Side-chain preferences of an antibody Fv designed against a Pseudomonadaceae adenylate cyclase

The target was an adenylate cyclase from Pseudomonadaceae, possibly just one domain of it. The site was a mostly helical surface with an adjoining loop, carrying several basic side chains and a small hydrophobic patch.

Target sequence: MQNAVEIQLQLPKPVAEALLTSLREELRQGLQLHWYDDRYRTVPAGLRSGRILTDYPALAGHKRTIGALQAALTAAQ

Starting antibody Fv: VH: QVQLVQSGAEVKKPGASVKVSCKAFGYSFFYHYIHWVRQAPGQGLEWVGWIDPADGETNYAQKFQGRVTMTRDTSISTAYMELSRLRSDDTAVYYCARLDLRTLYFGIWGQGTMVTVSS VL: DIQMTQSPSSVSASVGDRVTIACRASESVRFHVNWYQQRPGKAPQLLIYAADKLHSGVPSRFSGSGSGTDFTLTINSLQPEDFATYYCQQLYTSPLTFGGGTKLEIK

HC and LC mark the antibody's heavy and light chains, each numbered sequentially rather than by an antibody scheme. In the starting model, CDR-H1 and CDR-H2 faced the region around target Lys63 and Arg64, CDR-H3 lay along the stretch from target Val43 to Asp55, and CDR-L1 met target Thr42 and Pro44. Every structure and outcome here reflects a computed view of the interface, and none was measured in a lab.

1. The first variant carried HC D52L in CDR-H2, where the aspartate had rested against target Lys63 and formed a salt bridge with it. Relative to the starting design, the predicted effect was negative. The leucine could not be placed reliably, so its contacts were unknown, but removing a negative charge beside a lysine was a plausible cost.

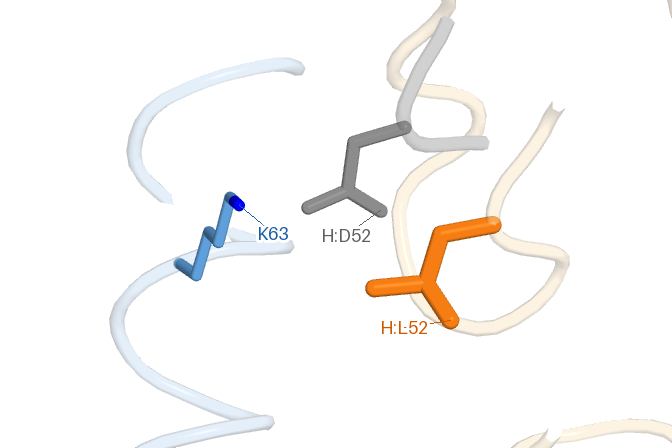
HC D52L beside target Lys63, with the old side chain in gray, the new one in orange and the target in blue. Only one of the repeated predictions is pictured each time, with dashes for its possible hydrogen bonds; a bond that most other predictions lack is treated as absent in the text.

2. HC E57D shortened another CDR-H2 acid, a glutamate that had also been salt-bridged to target Lys63. The predicted effect was neutral, and the starting design stayed. Keeping the charge may have been enough, although the modelled geometry was too uncertain to show whether the aspartate still reached the lysine.

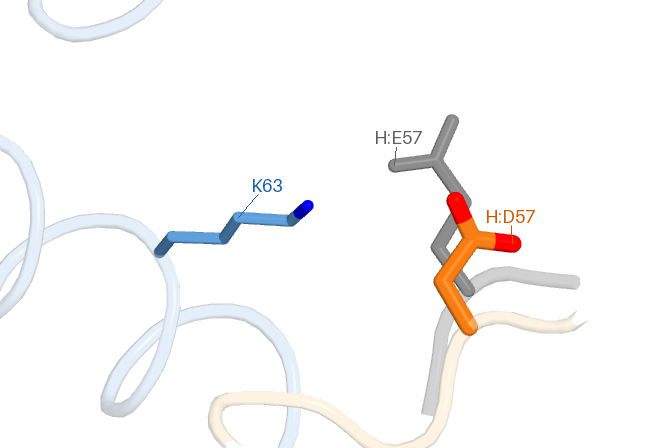
HC E57D shown with target Lys63.

3. HC D55Y put an aromatic ring in place of a CDR-H2 aspartate that had lain against target Lys63 and paired with its charge. This had a negative predicted effect. No dependable placement emerged for the tyrosine, but its neutral hydroxyl was probably a poor substitute for a carboxylate.

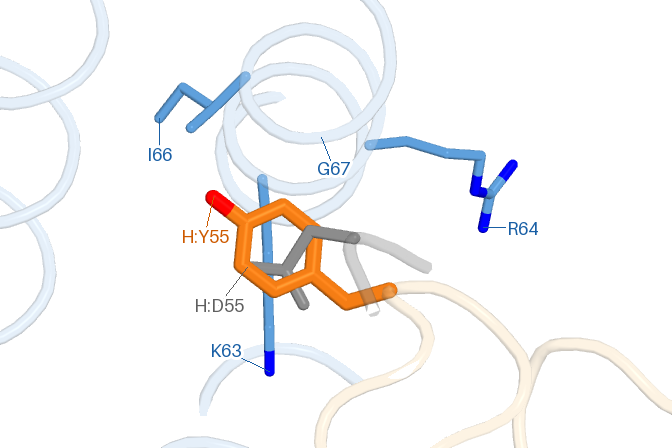
HC D55Y among target Lys63, Arg64, Ile66 and Gly67.

4. HC F30Y and HC D55L were made together. Phe30, in CDR-H1, had contacted target Ala60 and Arg64, while HC Asp55 had paired with target Lys63. The combined predicted effect was negative, and the positions of both new side chains were uncertain. Losing the acid again offered a likely explanation, but the added hydroxyl at HC position 30 was never tested alone.

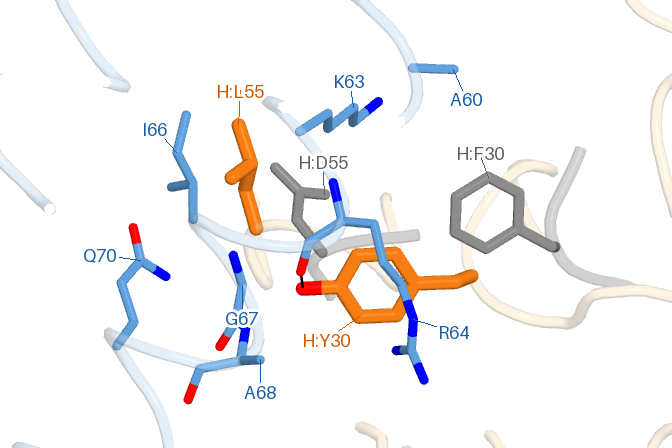
HC F30Y and D55L with nearby target residues, including Ala60, Lys63 and Arg64.

5. LC Y92E replaced a CDR-L3 tyrosine that had only grazed target Pro44. The predicted effect was strongly positive, and this became the best design so far. The glutamate also just brushed Pro44, while LC Arg30 gained a hydrogen bond to the backbone of target Thr42. Direct contact did not explain so large a gain. The acid may have helped orient LC Arg30, or may have suited the generally basic character of the site.

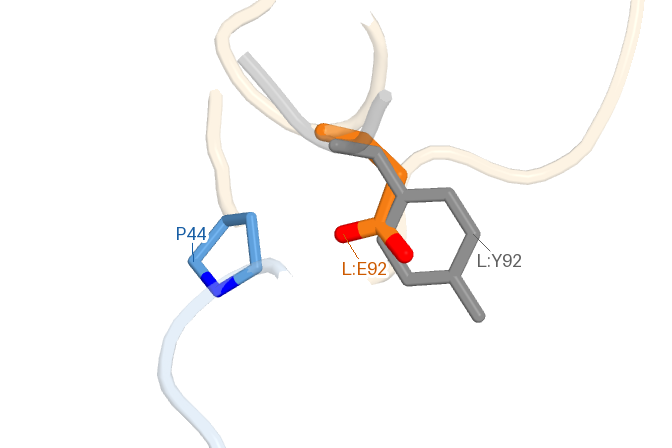
LC Y92E next to target Pro44.

6. With LC Y92E in place, LC L91I changed the neighboring leucine, which had lightly touched target Pro44 and Leu47. The predicted effect was neutral, so leucine was retained. Isoleucine made the same faint contacts, HC Phe30 picked up target Ala60, and HC Leu104 traded target Pro44 for Val43. An aliphatic side chain of equal size apparently served about as well.

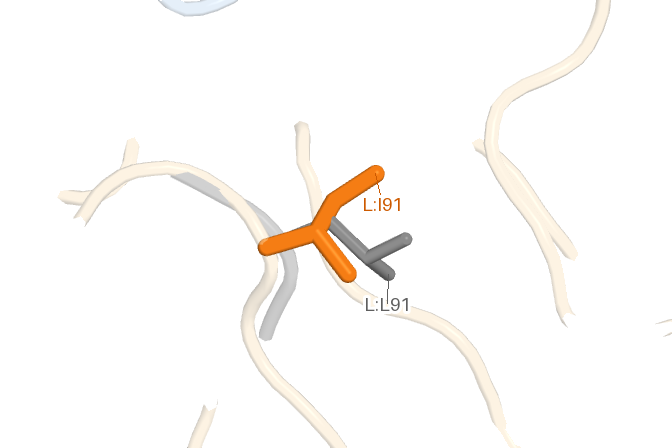
LC L91I, with no target residue near enough to draw.

7. LC L91Y exchanged that same leucine, at the fringe of target Pro44 and Leu47, for tyrosine. Here the predicted effect was strongly negative. The ring settled against Leu47 and HC Ala54 met target Lys63, but HC Leu104 lost its contact with Pro44. The bulkier residue may have crowded CDR-H3, at a cost that its own closer packing could not repay.

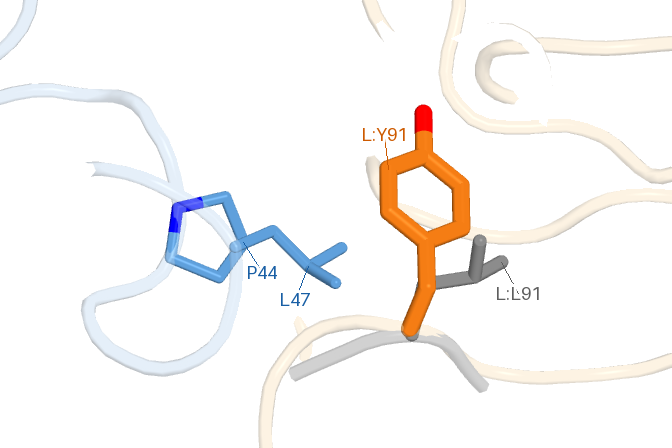
LC L91Y with target Pro44 and Leu47.

8. The next variant combined HC W50F and HC D55S in CDR-H2. The tryptophan had skimmed target Gly46, and the aspartate had formed a salt bridge with target Lys63. Together they had a strongly negative predicted effect. HC Phe50 made no lasting target contact, HC Ser55 still lay against Lys63 without the charge pairing, and HC Ala54 gained a backbone hydrogen bond with target Arg64. The missing salt bridge was the likelier cause, given the other results at HC position 55, though neither mutation was isolated.

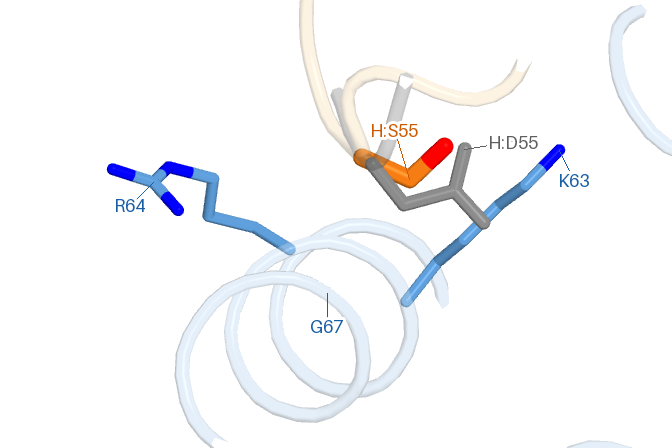
HC D55S near target Lys63, Arg64 and Gly67.

9. HC L104A was paired with LC H32S. The CDR-H3 leucine had covered target Pro44 and Leu47, while the CDR-L1 histidine had leaned on Pro44 and hydrogen-bonded to the backbone of target Thr42. The predicted effect of the pair was strongly negative. Neither replacement could be located with confidence. The smaller side chains presumably left the hydrophobic patch poorly covered, but their separate contributions were unknown.

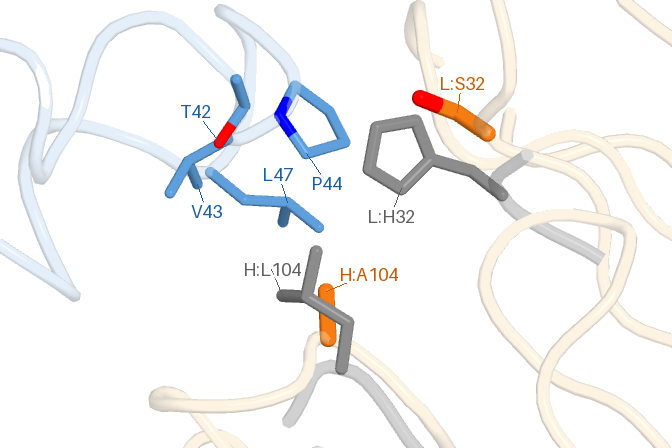
HC L104A and LC H32S with target Thr42, Val43, Pro44 and Leu47.

10. LC L91T introduced a small polar residue where leucine had made glancing contact with target Pro44 and Leu47. Its predicted effect was negative. Threonine brushed only Pro44, and elsewhere HC Ala54 came against target Lys63. Taken with the isoleucine and tyrosine variants, this suggested a preference for a medium-sized aliphatic side chain.

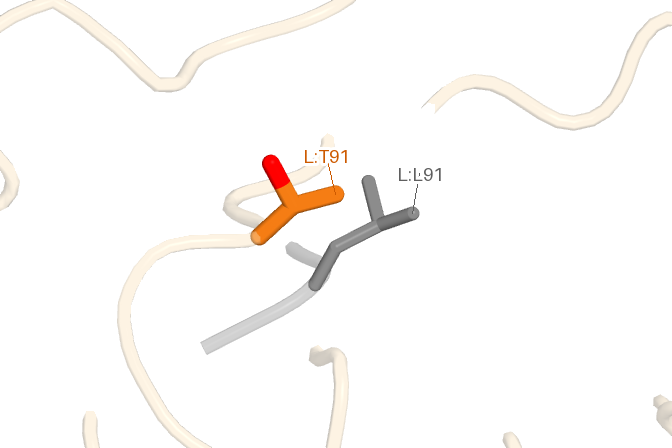
LC L91T, with no target residue within drawing range.

11. HC W50T removed the large CDR-H2 ring that had just reached target Gly46. The predicted effect was neutral, and the mutation was not kept. Threonine had no persistent contact with the target, so the tryptophan seemed to contribute little. That added indirect support for HC D55S as the costly mutation in variant 8.

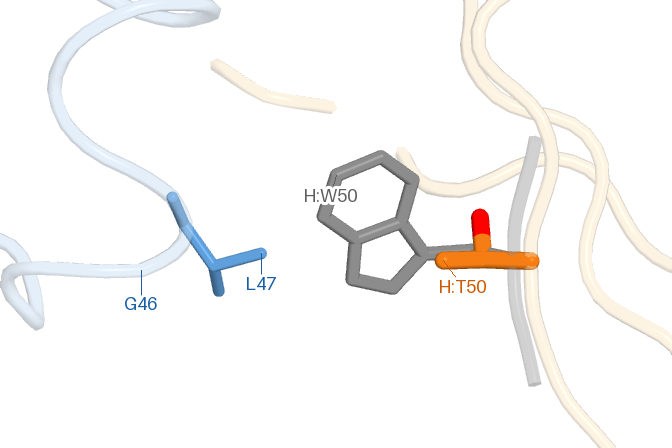
HC W50T with target Gly46 and Leu47.

12. HC L101H changed a CDR-H3 leucine that had sat against target Gly50 and Thr54. A strongly positive predicted effect made this the best design so far, with LC Y92E still included. Histidine kept the same partners. Elsewhere, HC Ala54 gained contact with target Lys63 and HC Thr74 hydrogen-bonded to target Arg64, while HC Leu99 eased off target Leu47 and HC Arg102 stopped packing against target Arg51. A flat, polar ring may have suited the shallow surface beside a glycine and a threonine, though the contacts gave no clear explanation.

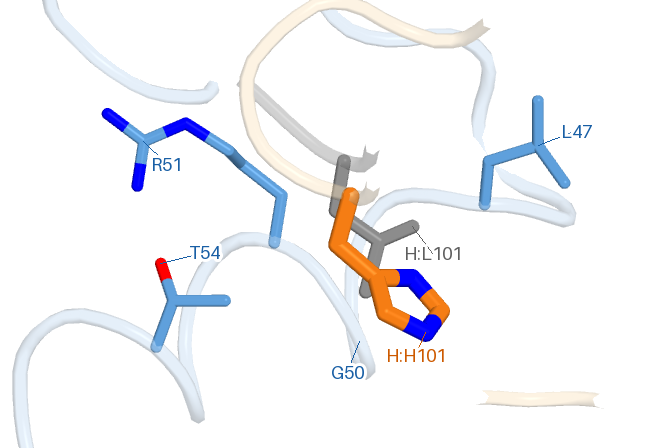
HC L101H with target Leu47, Gly50, Arg51 and Thr54.

13. HC S28N and HC L99F were then added together. The CDR-H1 serine had made no regular target contact, and the CDR-H3 leucine was by now only grazing target Leu47. The predicted effect was positive, and both mutations joined the best design so far. HC Asn28 reached target Met1, HC Phe99 packed against Leu47, and HC His101 gained a backbone hydrogen bond with target Arg51. The charge of HC Arg102 no longer sat close to Arg51, although HC Thr74 lost its bond to target Arg64 and HC Leu104 left target Pro44. Fuller packing may have helped, but the credit could not be divided between the mutations.

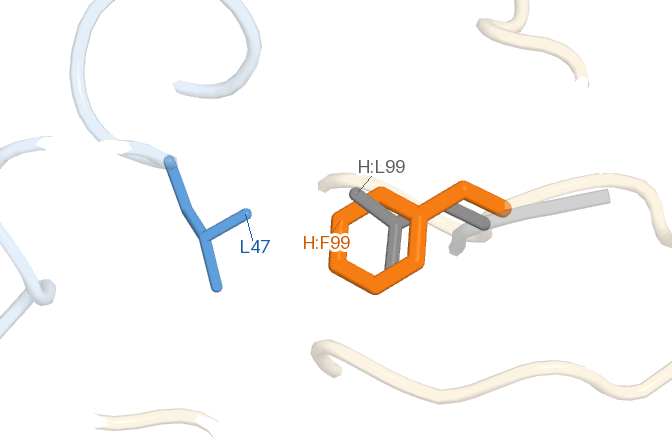
HC L99F beside target Leu47.

14. HC T103R placed a positive charge at a CDR-H3 position that had no stable target contact. The predicted effect was neutral, so threonine stayed. The arginine found no target partner either. HC His101 and Arg102 lost their backbone hydrogen bonds with target Arg51, the like charges of Arg102 and Arg51 drew close, and HC Ala54 stopped packing against target Arg64. A hydrogen bond from LC Arg30 to the target Thr42 backbone may have partly compensated.

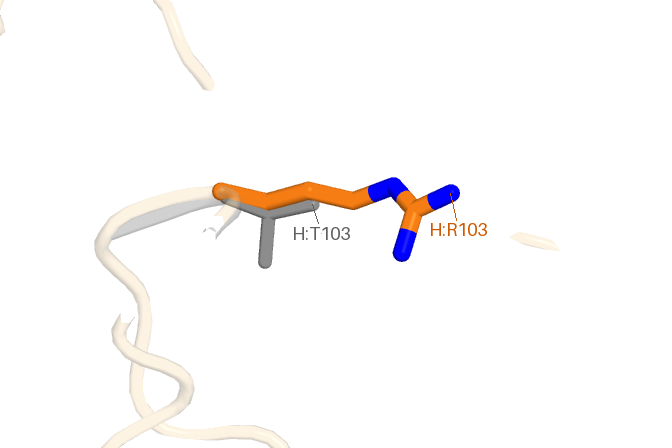
HC T103R, with no target residue close enough to appear.

15. HC T103R was next combined with LC T93D in CDR-L3, and neither threonine had consistently touched the target. Again the predicted effect was neutral, and neither mutation was carried forward. Both new residues stayed clear of the target, and the shifts around target Arg51 and Thr42 matched the previous variant. An extra acid in CDR-L3 was apparently not enough to repeat the gain seen at LC position 92.

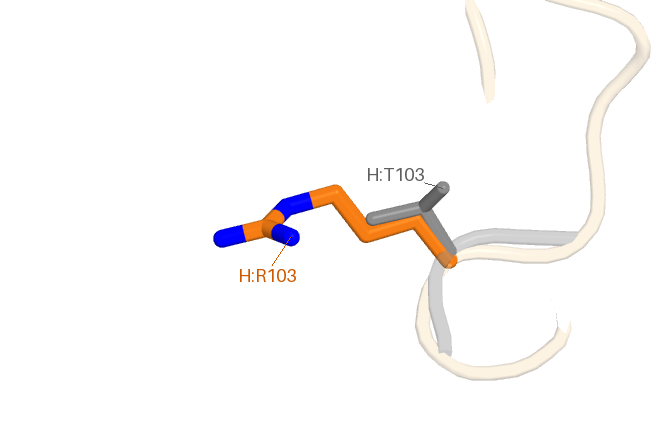
HC T103R in the paired variant, with no target residue close enough to show.

16. LC K53R swapped one basic residue for another in CDR-L2, where the lysine had no sustained contact with the target. This was neutral in its predicted effect and was left out. Arginine did not engage the target either, as might be expected of a conservative change outside the contact surface.

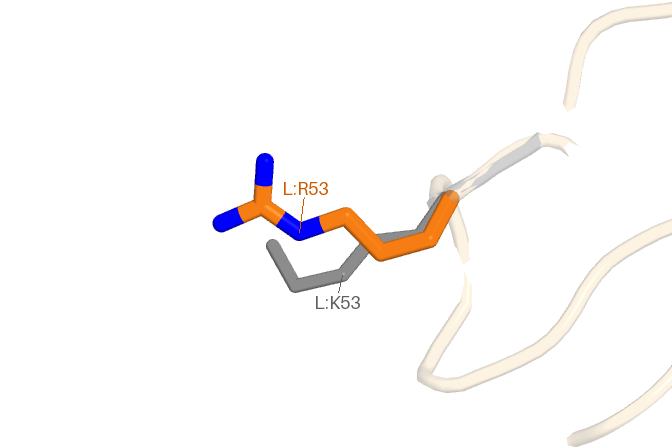
LC K53R, with the target too distant to draw.

17. HC D52S changed the CDR-H2 aspartate that still lay against target Lys63 and formed a salt bridge with it. The predicted effect was strongly negative. Serine scarcely reached the lysine, HC Leu104 came off target Leu47, and the shifts around target Arg51 and Thr42 from variant 14 recurred. Since those shifts had also accompanied neutral outcomes, and leucine at HC position 52 had also been unfavorable, the lost carboxylate was the most likely cause.

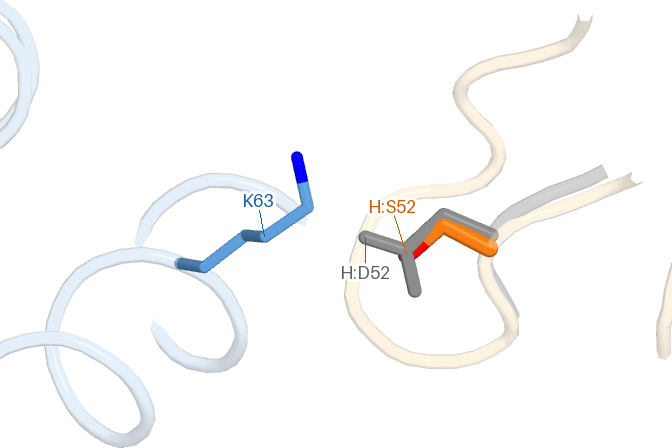
HC D52S beside target Lys63.

18. HC N28T replaced the CDR-H1 asparagine that had rested on target Met1. The predicted effect was neutral, and asparagine was kept. Threonine touched Met1 only lightly. HC Ala54 lost its packing with target Arg64 and HC His101 its backbone bond with target Arg51, while HC Arg72 moved away from Arg64 and HC Arg102 approached Arg51. Close contact with Met1 therefore seemed dispensable.

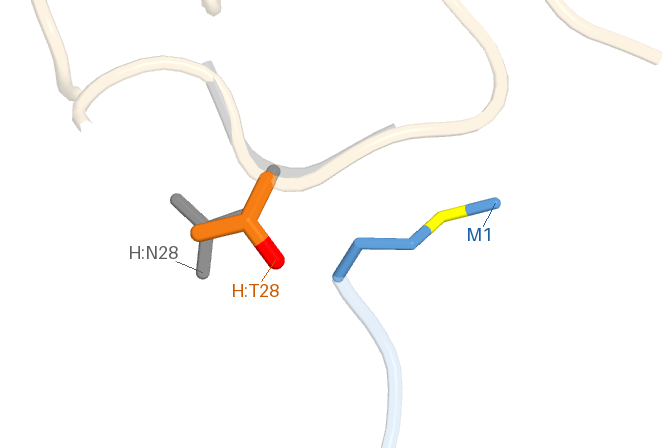
HC N28T next to target Met1.

The best design overall was variant 13, which carried HC S28N, L99F and L101H along with LC Y92E. Relative to the start, their combined predicted effect was strongly positive, and the interface was modelled with confidence.

Final sequence: VH: QVQLVQSGAEVKKPGASVKVSCKAFGYNFFYHYIHWVRQAPGQGLEWVGWIDPADGETNYAQKFQGRVTMTRDTSISTAYMELSRLRSDDTAVYYCARFDHRTLYFGIWGQGTMVTVSS VL: DIQMTQSPSSVSASVGDRVTIACRASESVRFHVNWYQQRPGKAPQLLIYAADKLHSGVPSRFSGSGSGTDFTLTINSLQPEDFATYYCQQLETSPLTFGGGTKLEIK

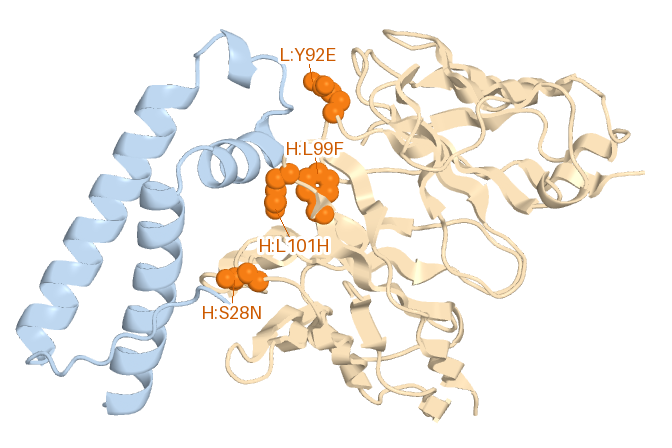
The whole final complex, with the target in pale blue, the antibody in pale orange and the side chains that differ from the start as orange spheres.

For a binder to this site, the predictions most consistently favored an acidic CDR-H2 around target Lys63, supplied by HC Asp52, Asp55 and Glu57. Every variant lacking either aspartate fared worse, whereas HC position 57 accepted either acid. On the helix bearing target Gly50, they strongly favored histidine over leucine at HC position 101. Its neighbor HC Arg102 formed a salt bridge with target Asp55, though that pairing was never tested by mutation.

Around target Val43, Pro44 and Leu47, the favored arrangement was hydrophobic cover from HC Phe99 and Leu104, with LC His32 bonding to the target loop's backbone. The evidence for these residues came only from paired mutations. Nearby, LC position 91 did best with leucine or isoleucine, and LC position 92 did much better with glutamate than with tyrosine despite little direct contact.

HC positions 28, 50 and 103 and LC positions 53 and 93 each tolerated a substitution with little predicted change. The predictions argued against neutralizing the aspartates facing target Lys63, shrinking HC Leu104 and LC His32 together, or putting a bulky aromatic or small polar residue at LC position 91.